Designing a minibinder against an Amphibacillus DUF1934 protein

The target is a DUF1934 domain-containing protein from Amphibacillus.

Target sequence: MRLGKFFVKINLQTEIDDGHDCQQTLVDAKGELIQTERQTVIRFNEVIDQQPDVATMVTIKSDQIAIKRSGGVEMVQQFRPKQITETIYRHQFGSIRMETQTQDFYYRPMTANGSAELKLNYRTKLDGEEERTHKLLLTIKEDNQ

Starting binder sequence: GMKKLKKLIRRVHLLVLFKKVRERVKEILENFAEKGLSKEDEKFLEKFFKVYPKLKKEFEEAKEEVEEE

Modelled complex:
């Protein structure tokens, strides 16, 4: 494990499934990774045509993960094994109460080969009704350019 | 053809989290091929696509496919 601050390229793949249909999203971005003994923090922005950038911060600890989004979308989603957590998803269209049930996660920290990886599987329930299953893969590579 | 339009409706269903917005857009898209877009529909979609710009591209592609009839 290499401690410190790294400039990185990020690929974020998300799969969303409601039992009838499955959809995927992809984000490629540049960002920063800060790896300490206690936690890793990853920051990157999505560039959306003519919309404010959505700033994303992923905080990874041994026992939990948080994902914060700010800008056009506001939320802090907590991922704690064997727990259901709750957040408010805020957007110009309104707010959604989101329950998150973490199924599992796996994090391989930044090593000498210049890569790191986060896998996160979870379910959500929106406003107590709509359920979705999510698979998130975050691939991180050191950017020496 | 309506393949791209039907695909877009399924994407809106999963990717647009706000139920009222999602259902309004799905209704507009479901009626589009037969009835076109009203002024109200066009204004709603303009606001919608400012928030979801990647879906705008998919809509333009679906629109082109429908118009090839």
């Amino acid at each position: 494990m290499r401690l410190g601050k790294f400039f990185v390229k990020i690929n974020l793949q998300t799969e969303i499934d409601d039992g009838h249909d499955c959809q995927q999203t992809l984000v490629d971005a540049k960002g920063e990774l800060i790896q300490t003994e206690r936690q890793t923090v990853i920051r990157f922005n999505e560039v959306i045509d003519q919309q404010p950038d959505v700033a994303t911060m992923v905080t990874i600890k041994s026992d939990q993960i948080a994902i914060k989004r700010s800008g056009g979308v506001e939320m802090v989603q907590q991922f704690r094994p064997k727990q259901i957590t709750e957040t408010i998803y805020r957007h110009q269209f309104g707010s959604i109460r989101m329950e998150t049930q973490t199924q599992d996660f796996y994090y391989r920290p930044m090593t000498a080969n210049g890569s790191a990886e986060l896998k996160l599987n979870y379910r959500t329930k929106l406003d107590g009704e709509e359920e979705r299953t999510h698979k998130l893969l975050l691939t991180i590579k050191e950017d020496n350019q | 053809g309506m393949k791209k339009l039907k695909k877009l409706i399924r994407r809106v269903h999963l990717l647009v989290l706000f139920k009222k917005v999602r259902e309004r857009v799905k209704e507009i898209l479901e009626n589009f091929a037969e009835k076109g877009l009203s002024k109200e529909d066009e204004k709603f979609l303009e606001k919608f696509f400012k928030v979801y710009p990647k879906l705008k591209k998919e809509f333009e592609e679906a629109k082109e496919e429908v118009e090839e009839e």

All structures and binding changes here are computational predictions, not measurements.

The first variant combines R22→Q, K50→L and Y52→S. Binder R22, in helix 2, forms a salt bridge with target E130 while sitting near the like charge of target R132. K50 and Y52 only graze target Q51 and F93, respectively. The variant is predicted to bind worse, so the starting design remains the baseline. No reliable pose emerges, and the lost salt bridge is just one possible cause.

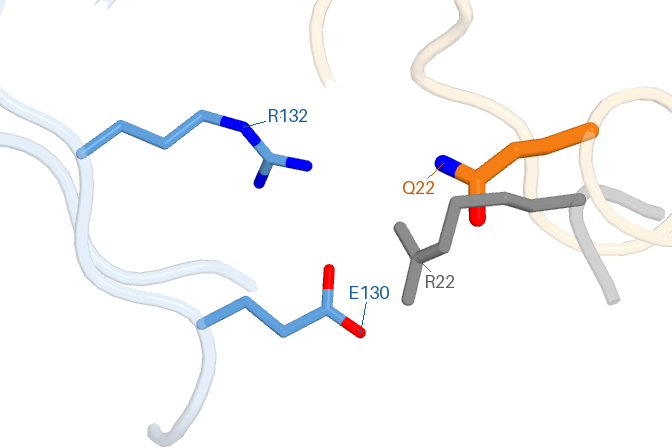
R22→Q beside target E130 and R132, with the old side chain in gray, the new one in orange and target residues in blue. Only one of the repeated predictions is pictured each time, with dashes for its possible hydrogen bonds; the text follows the consensus of the predictions, so the two can differ.

V51→Y changes a helix 3 valine that rests against target H91, Q92 and F93. The model suggests that this leaves affinity far higher than before, and the variant becomes the baseline. The tyrosine keeps those neighbors and adds a hydrogen bond to target Q92. A broad ring with a polar tip likely suits this mix of aromatic and polar side chains.

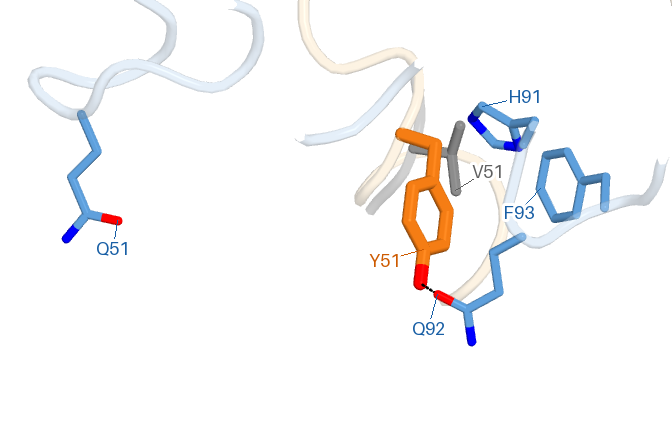
V51→Y with target Q51, H91, Q92 and F93.

Consider R10→P, L17→K and F18→N together. Binder R10 pairs with target D21. In the loop after helix 1, L17 touches target Y89, I96 and L126, while F18 lies across target Y89, H91 and F93 through I96. Predicted binding falls sharply, and the mutations are dropped. The model cannot place this binder with confidence. Proline may disrupt the helix, and the two polar replacements probably remove useful hydrophobic contact.

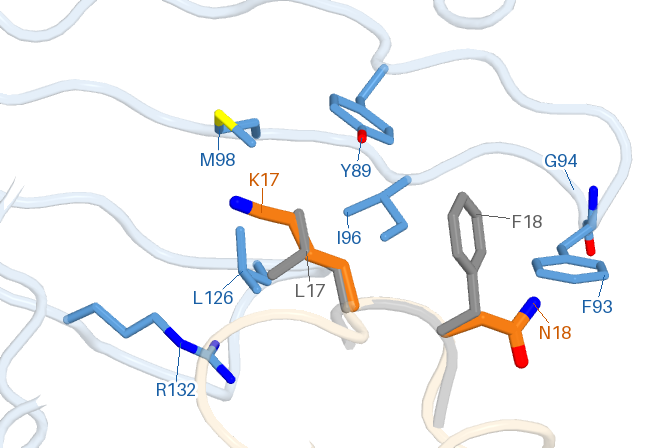
F18→N and L17→K laid onto the baseline pose, near target Y89, F93, I96 and L126.

K39→E reverses the charge of a helix 3 residue that has no lasting contact with the target. The variant is expected to bind about as strongly as the baseline and is not kept. Glutamate finds no steady partner either, which likely explains why the charge matters so little.

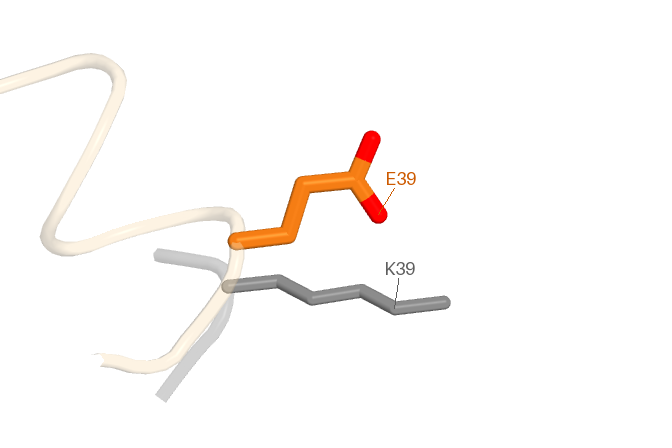
K39→E, with no target residue close enough to draw.

L15→F enlarges a helix 1 leucine that sits against target T25. By the model's estimate, the mutant should bind far less avidly than the baseline, so leucine stays. The ring reaches target I16 and Q23 as well as T25, so the contacts alone do not explain the loss. Touching more of the target need not mean fitting it better.

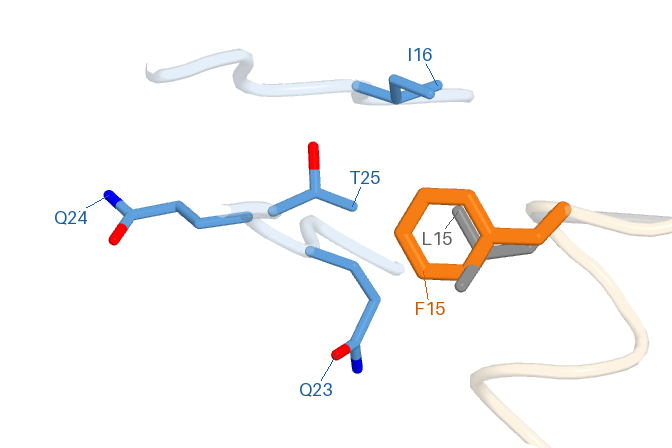
L15→F with target I16, Q23, Q24 and T25.

The next variant carries R10→M, F18→M and K54→E. Binder R10 has its salt bridge to target D21, F18 covers the patch around target Y89 and I96, and K54 in helix 4 hydrogen bonds to the backbone of target L26. It is predicted to bind much worse and is discarded.

Both polar links disappear, M18 no longer reaches target Y89 or S95, and E54 lies near the negative charge of target E46. Elsewhere, binder F44 replaces F48 against target F93, and binder K56 gains a salt bridge to target D49. Lost bonds, a smaller footprint and charge repulsion could all contribute.

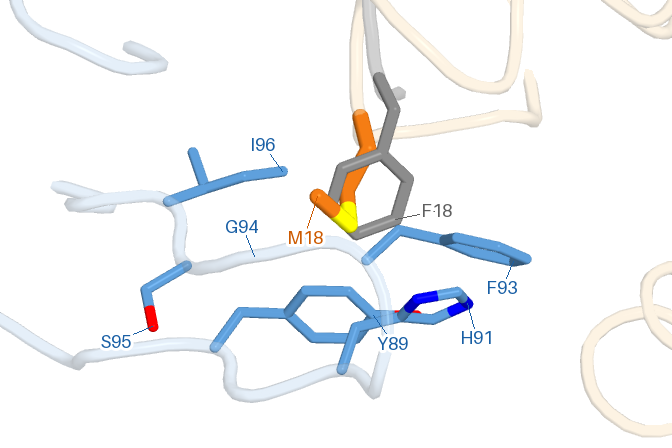
F18→M with target Y89, H91 and F93 through I96.

H13→N, L14→I and F18→H alter the end of helix 1 and the following loop. Binder H13 and L14 both make backbone hydrogen bonds to target R132, and L14 also lies against target D18, D21, C22 and Q23. F18 occupies the patch around target Y89. Modelled affinity ends up higher than before, and all three mutations join Y51 in the baseline.

I14 keeps the leucine's contacts and adds target I16. H18 retains most of the phenylalanine's packing and hydrogen bonds to the backbone of target G94, which a plain hydrocarbon ring cannot do. N13 makes only light contact, binder K47 settles against target F93, and binder R10 loosens from target D21. The extra packing and the new bond are plausible sources of the gain, but no single mutation can take the credit.

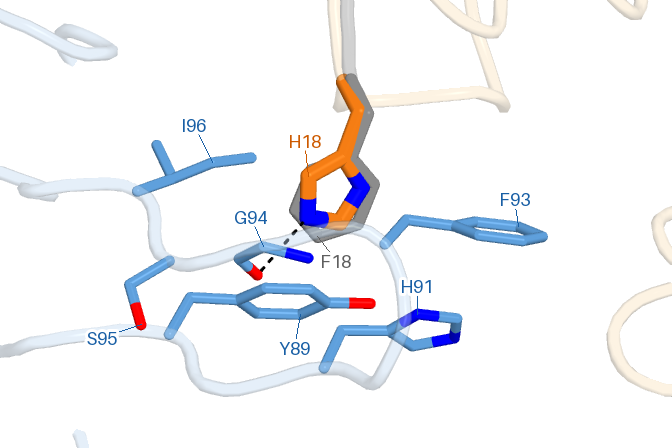
F18→H with target Y89, H91 and F93 through I96.

Take H18→S, which removes that ring from its place against target Y89, H91, F93, G94 and I96. It greatly worsens predicted binding, and histidine stays. Serine merely brushes target I96 and D127, the binder shifts, and its R11 loses its hold on target Q23 and Q24. The ring appears to help seat the whole binder.

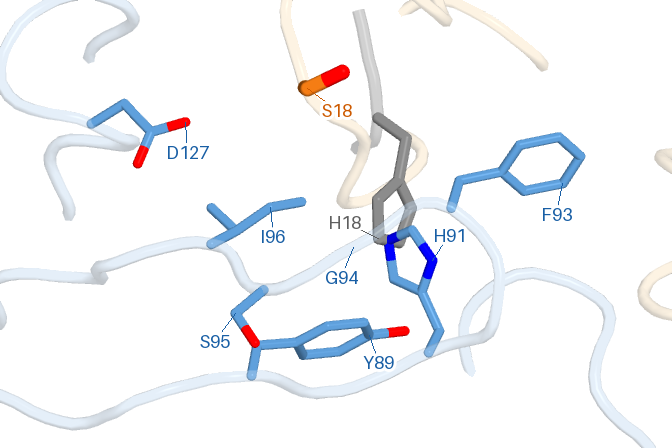
H18→S with target Y89, H91, G94, I96 and D127.

V16→P changes a loop residue just past helix 1 that scarcely meets target R132. The variant is expected to bind far less strongly and is set aside. Proline contacts target M98 and L126, but the pose moves and binder R11 again loses its hydrogen bonds. Proline's restricted backbone may reshape the loop, which would explain how a position with so little contact can matter.

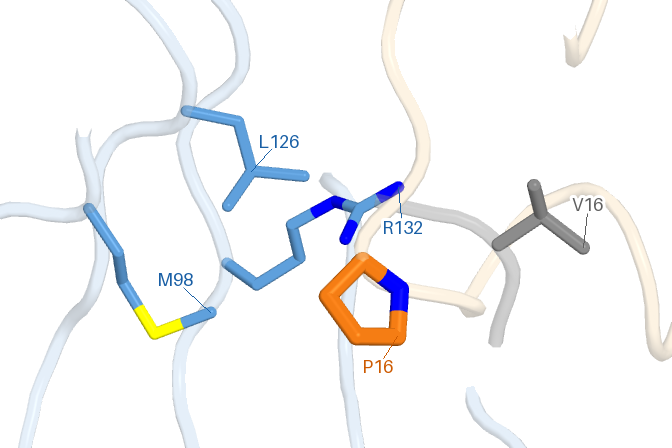
V16→P near target M98, L126 and R132, with the old binder laid onto the new pose.

Another variant joins R11→Y, I14→L and K47→Q. Binder R11 hydrogen bonds to target Q23 and the backbone of Q24, I14 nestles among target I16, D18 and D21 through Q23, and K47 leans on target F93. The prediction is for much weaker binding than the baseline, which stands. Y11 touches target Q23 without the hydrogen bonds, L14 loses target I16, D21 and C22, and Q47 hardly reaches target F93. Any of these losses could contribute.

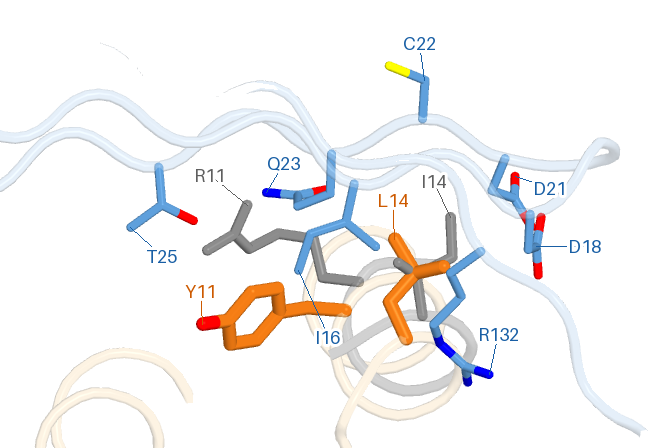
I14→L and R11→Y with target I16, D18, D21, C22 and Q23.

R11→G, on its own, removes the side chain that bonds to target Q23 and Q24. This variant binds far worse in the model, so arginine is retained. Glycine barely meets target Q23, and in the shifted pose binder I14 loses target D18, D21 and C22. Arginine's long reach probably holds helix 1 in register, though glycine may also weaken the helix itself.

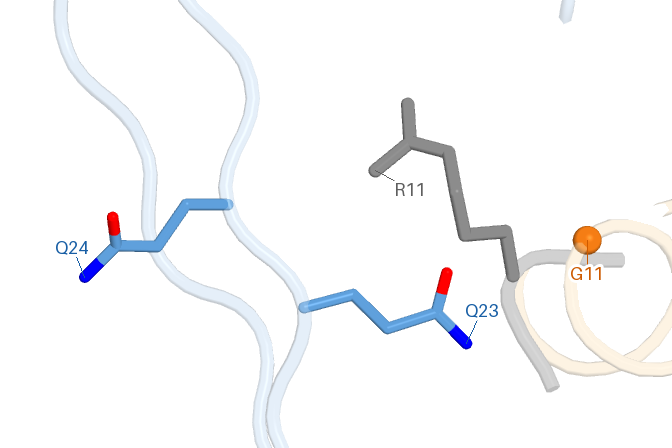
R11→G with target Q23 and Q24.

Next come I14→M, R22→Q and Y52→R. Binder I14 fills its site beside target I16 and Q23, R22 pairs with target E130, and Y52 now rests on target F93. Computed affinity is far lower than before, and none of the mutations is kept. There is no trustworthy pose to inspect. R22→Q was also in the first variant, which casts suspicion on it without isolating it.

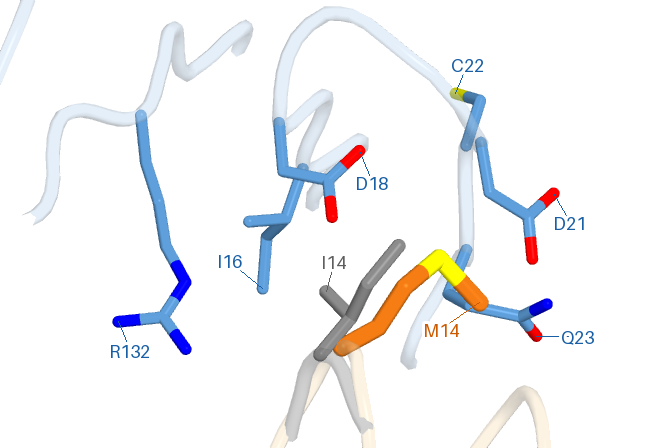
I14→M laid onto the baseline pose, near target I16, D18, C22 and Q23.

Now consider R10→L, R22→L and F48→V. Binder R10 only skims target D21 and Q23, R22 makes its salt bridge, and F48 in helix 3 presses against target F93. The combination severely weakens predicted binding and is dropped. The pose is again uncertain. Losing the charge pair or the ring-to-ring packing could be responsible.

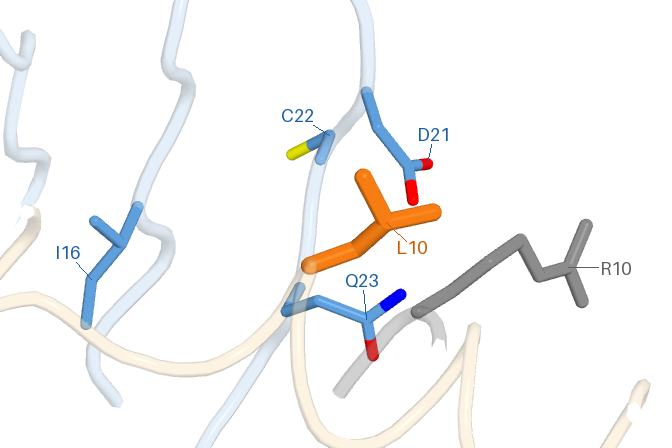
R10→L laid onto the baseline pose, near target I16, D21, C22 and Q23.

L15→M puts a longer, unbranched side chain where leucine meets target T25. The variant is predicted to bind much less strongly, and leucine stays. Methionine contacts target D49 instead, and the binder moves. Its K19 gains a salt bridge to target E129, but its R11 loses the bonds to target Q23 and Q24. As with phenylalanine, being hydrophobic seems not to be enough at this position.

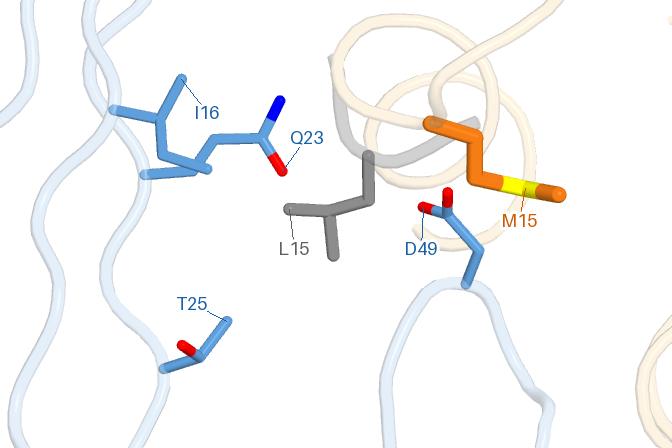
L15→M with target I16, Q23, T25 and D49.

L17→F enlarges the loop leucine that lies against target Y89 and L126. According to the model, the mutant should bind about as well as the baseline, which is unchanged. Phenylalanine keeps both contacts and adds target M98 and R132. This largely hydrophobic patch apparently has room for a ring but offers little reward for it.

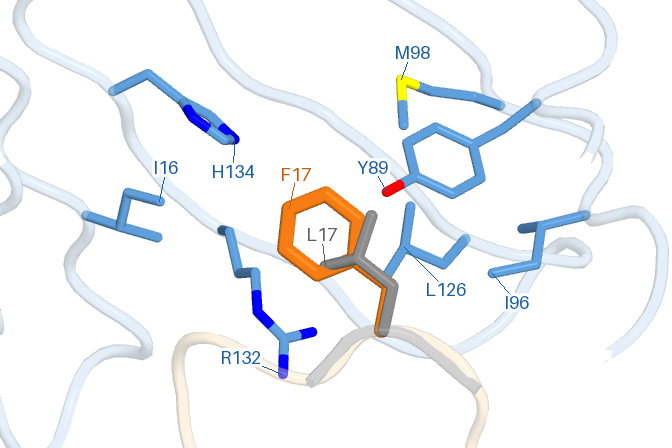
L17→F with target Y89, M98, L126 and R132.

L15→I, K47→Y and F48→M change the leucine on target T25 and two helix 3 residues on target F93. The variant is computed to bind far worse and is not carried forward. Y47 and M48 both still touch target F93, but I15 has no stable contact, and binder R11 loses its bond to the backbone of target Q24. That fits a need for leucine's shape at position 15, though the other mutations may share the blame.

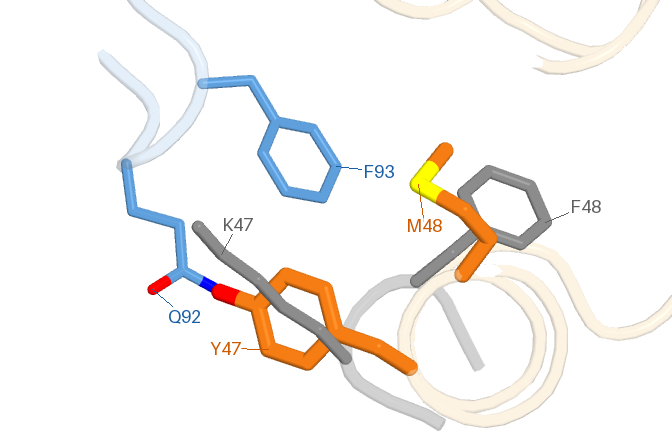
K47→Y and F48→M with target Q92 and F93.

V21→Y, F48→I and K50→D span helices 2 and 3. Binder V21 and F48 both contact target F93, while K50 lightly touches target Q51 and P52. The model puts affinity far lower than before, and the baseline holds. No dependable pose is available, but enlarging one neighbor of target F93 while shrinking another may spoil the fit around it.

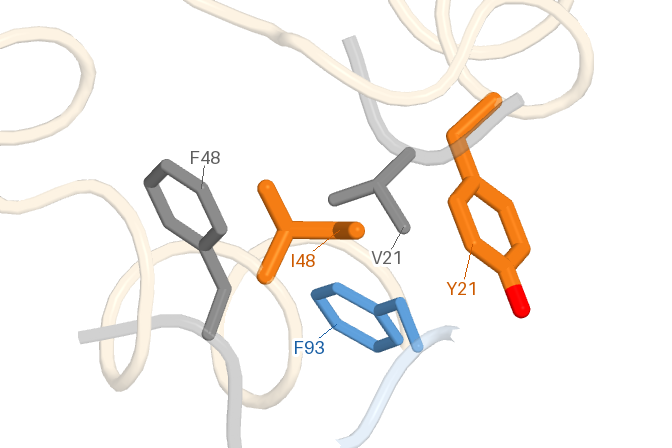
V21→Y and F48→I with target F93.

The best design overall carries H13→N, L14→I, F18→H and V51→Y. It is predicted to bind far better than the starting binder, and its interface is modelled with confidence.

Final binder sequence: GMKKLKKLIRRVNILVLHKKVRERVKEILENFAEKGLSKEDEKFLEKFFKYYPKLKKEFEEAKEEVEEE

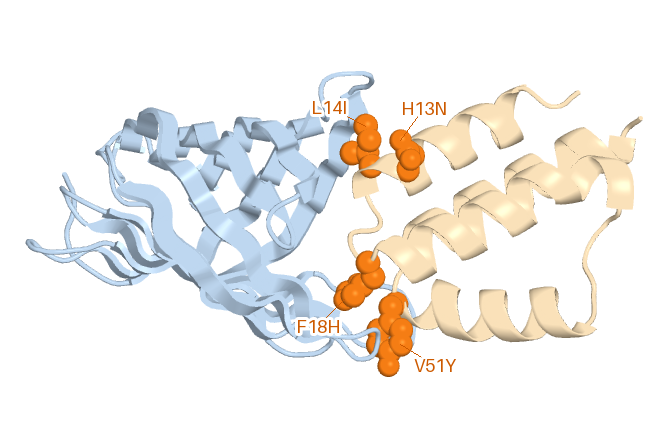
The final complex, with the target in pale blue, the binder in pale orange and side chains that differ from the start as orange spheres.

The predictions favor a binder that meets the target's Y89 to I96 stretch with rings that can also hydrogen bond. Binder Y51, bonded to target Q92, is the clearest single gain, and binder H18, bonded to the backbone of target G94, is costly to shrink to serine. Binder V21, K47, F48 and Y52 complete the enclosure of target F93, although none is tested alone. Nearby, binder position 17 accepts either leucine or phenylalanine against target Y89 and L126.

Along helix 1, the predictions favor arginine at 11 to bond with target Q23 and Q24, and specifically leucine at 15 against target T25. Isoleucine at 14 and, in helix 2, an arginine at 22 facing target E130 also look worth keeping, on the weaker evidence of combined mutations. The model argues against glycine at 11, proline at 16, a small side chain at 18, and phenylalanine or methionine at 15. It also warns against new contacts that come at the price of shifting the binder and breaking the hydrogen bonds of its R11.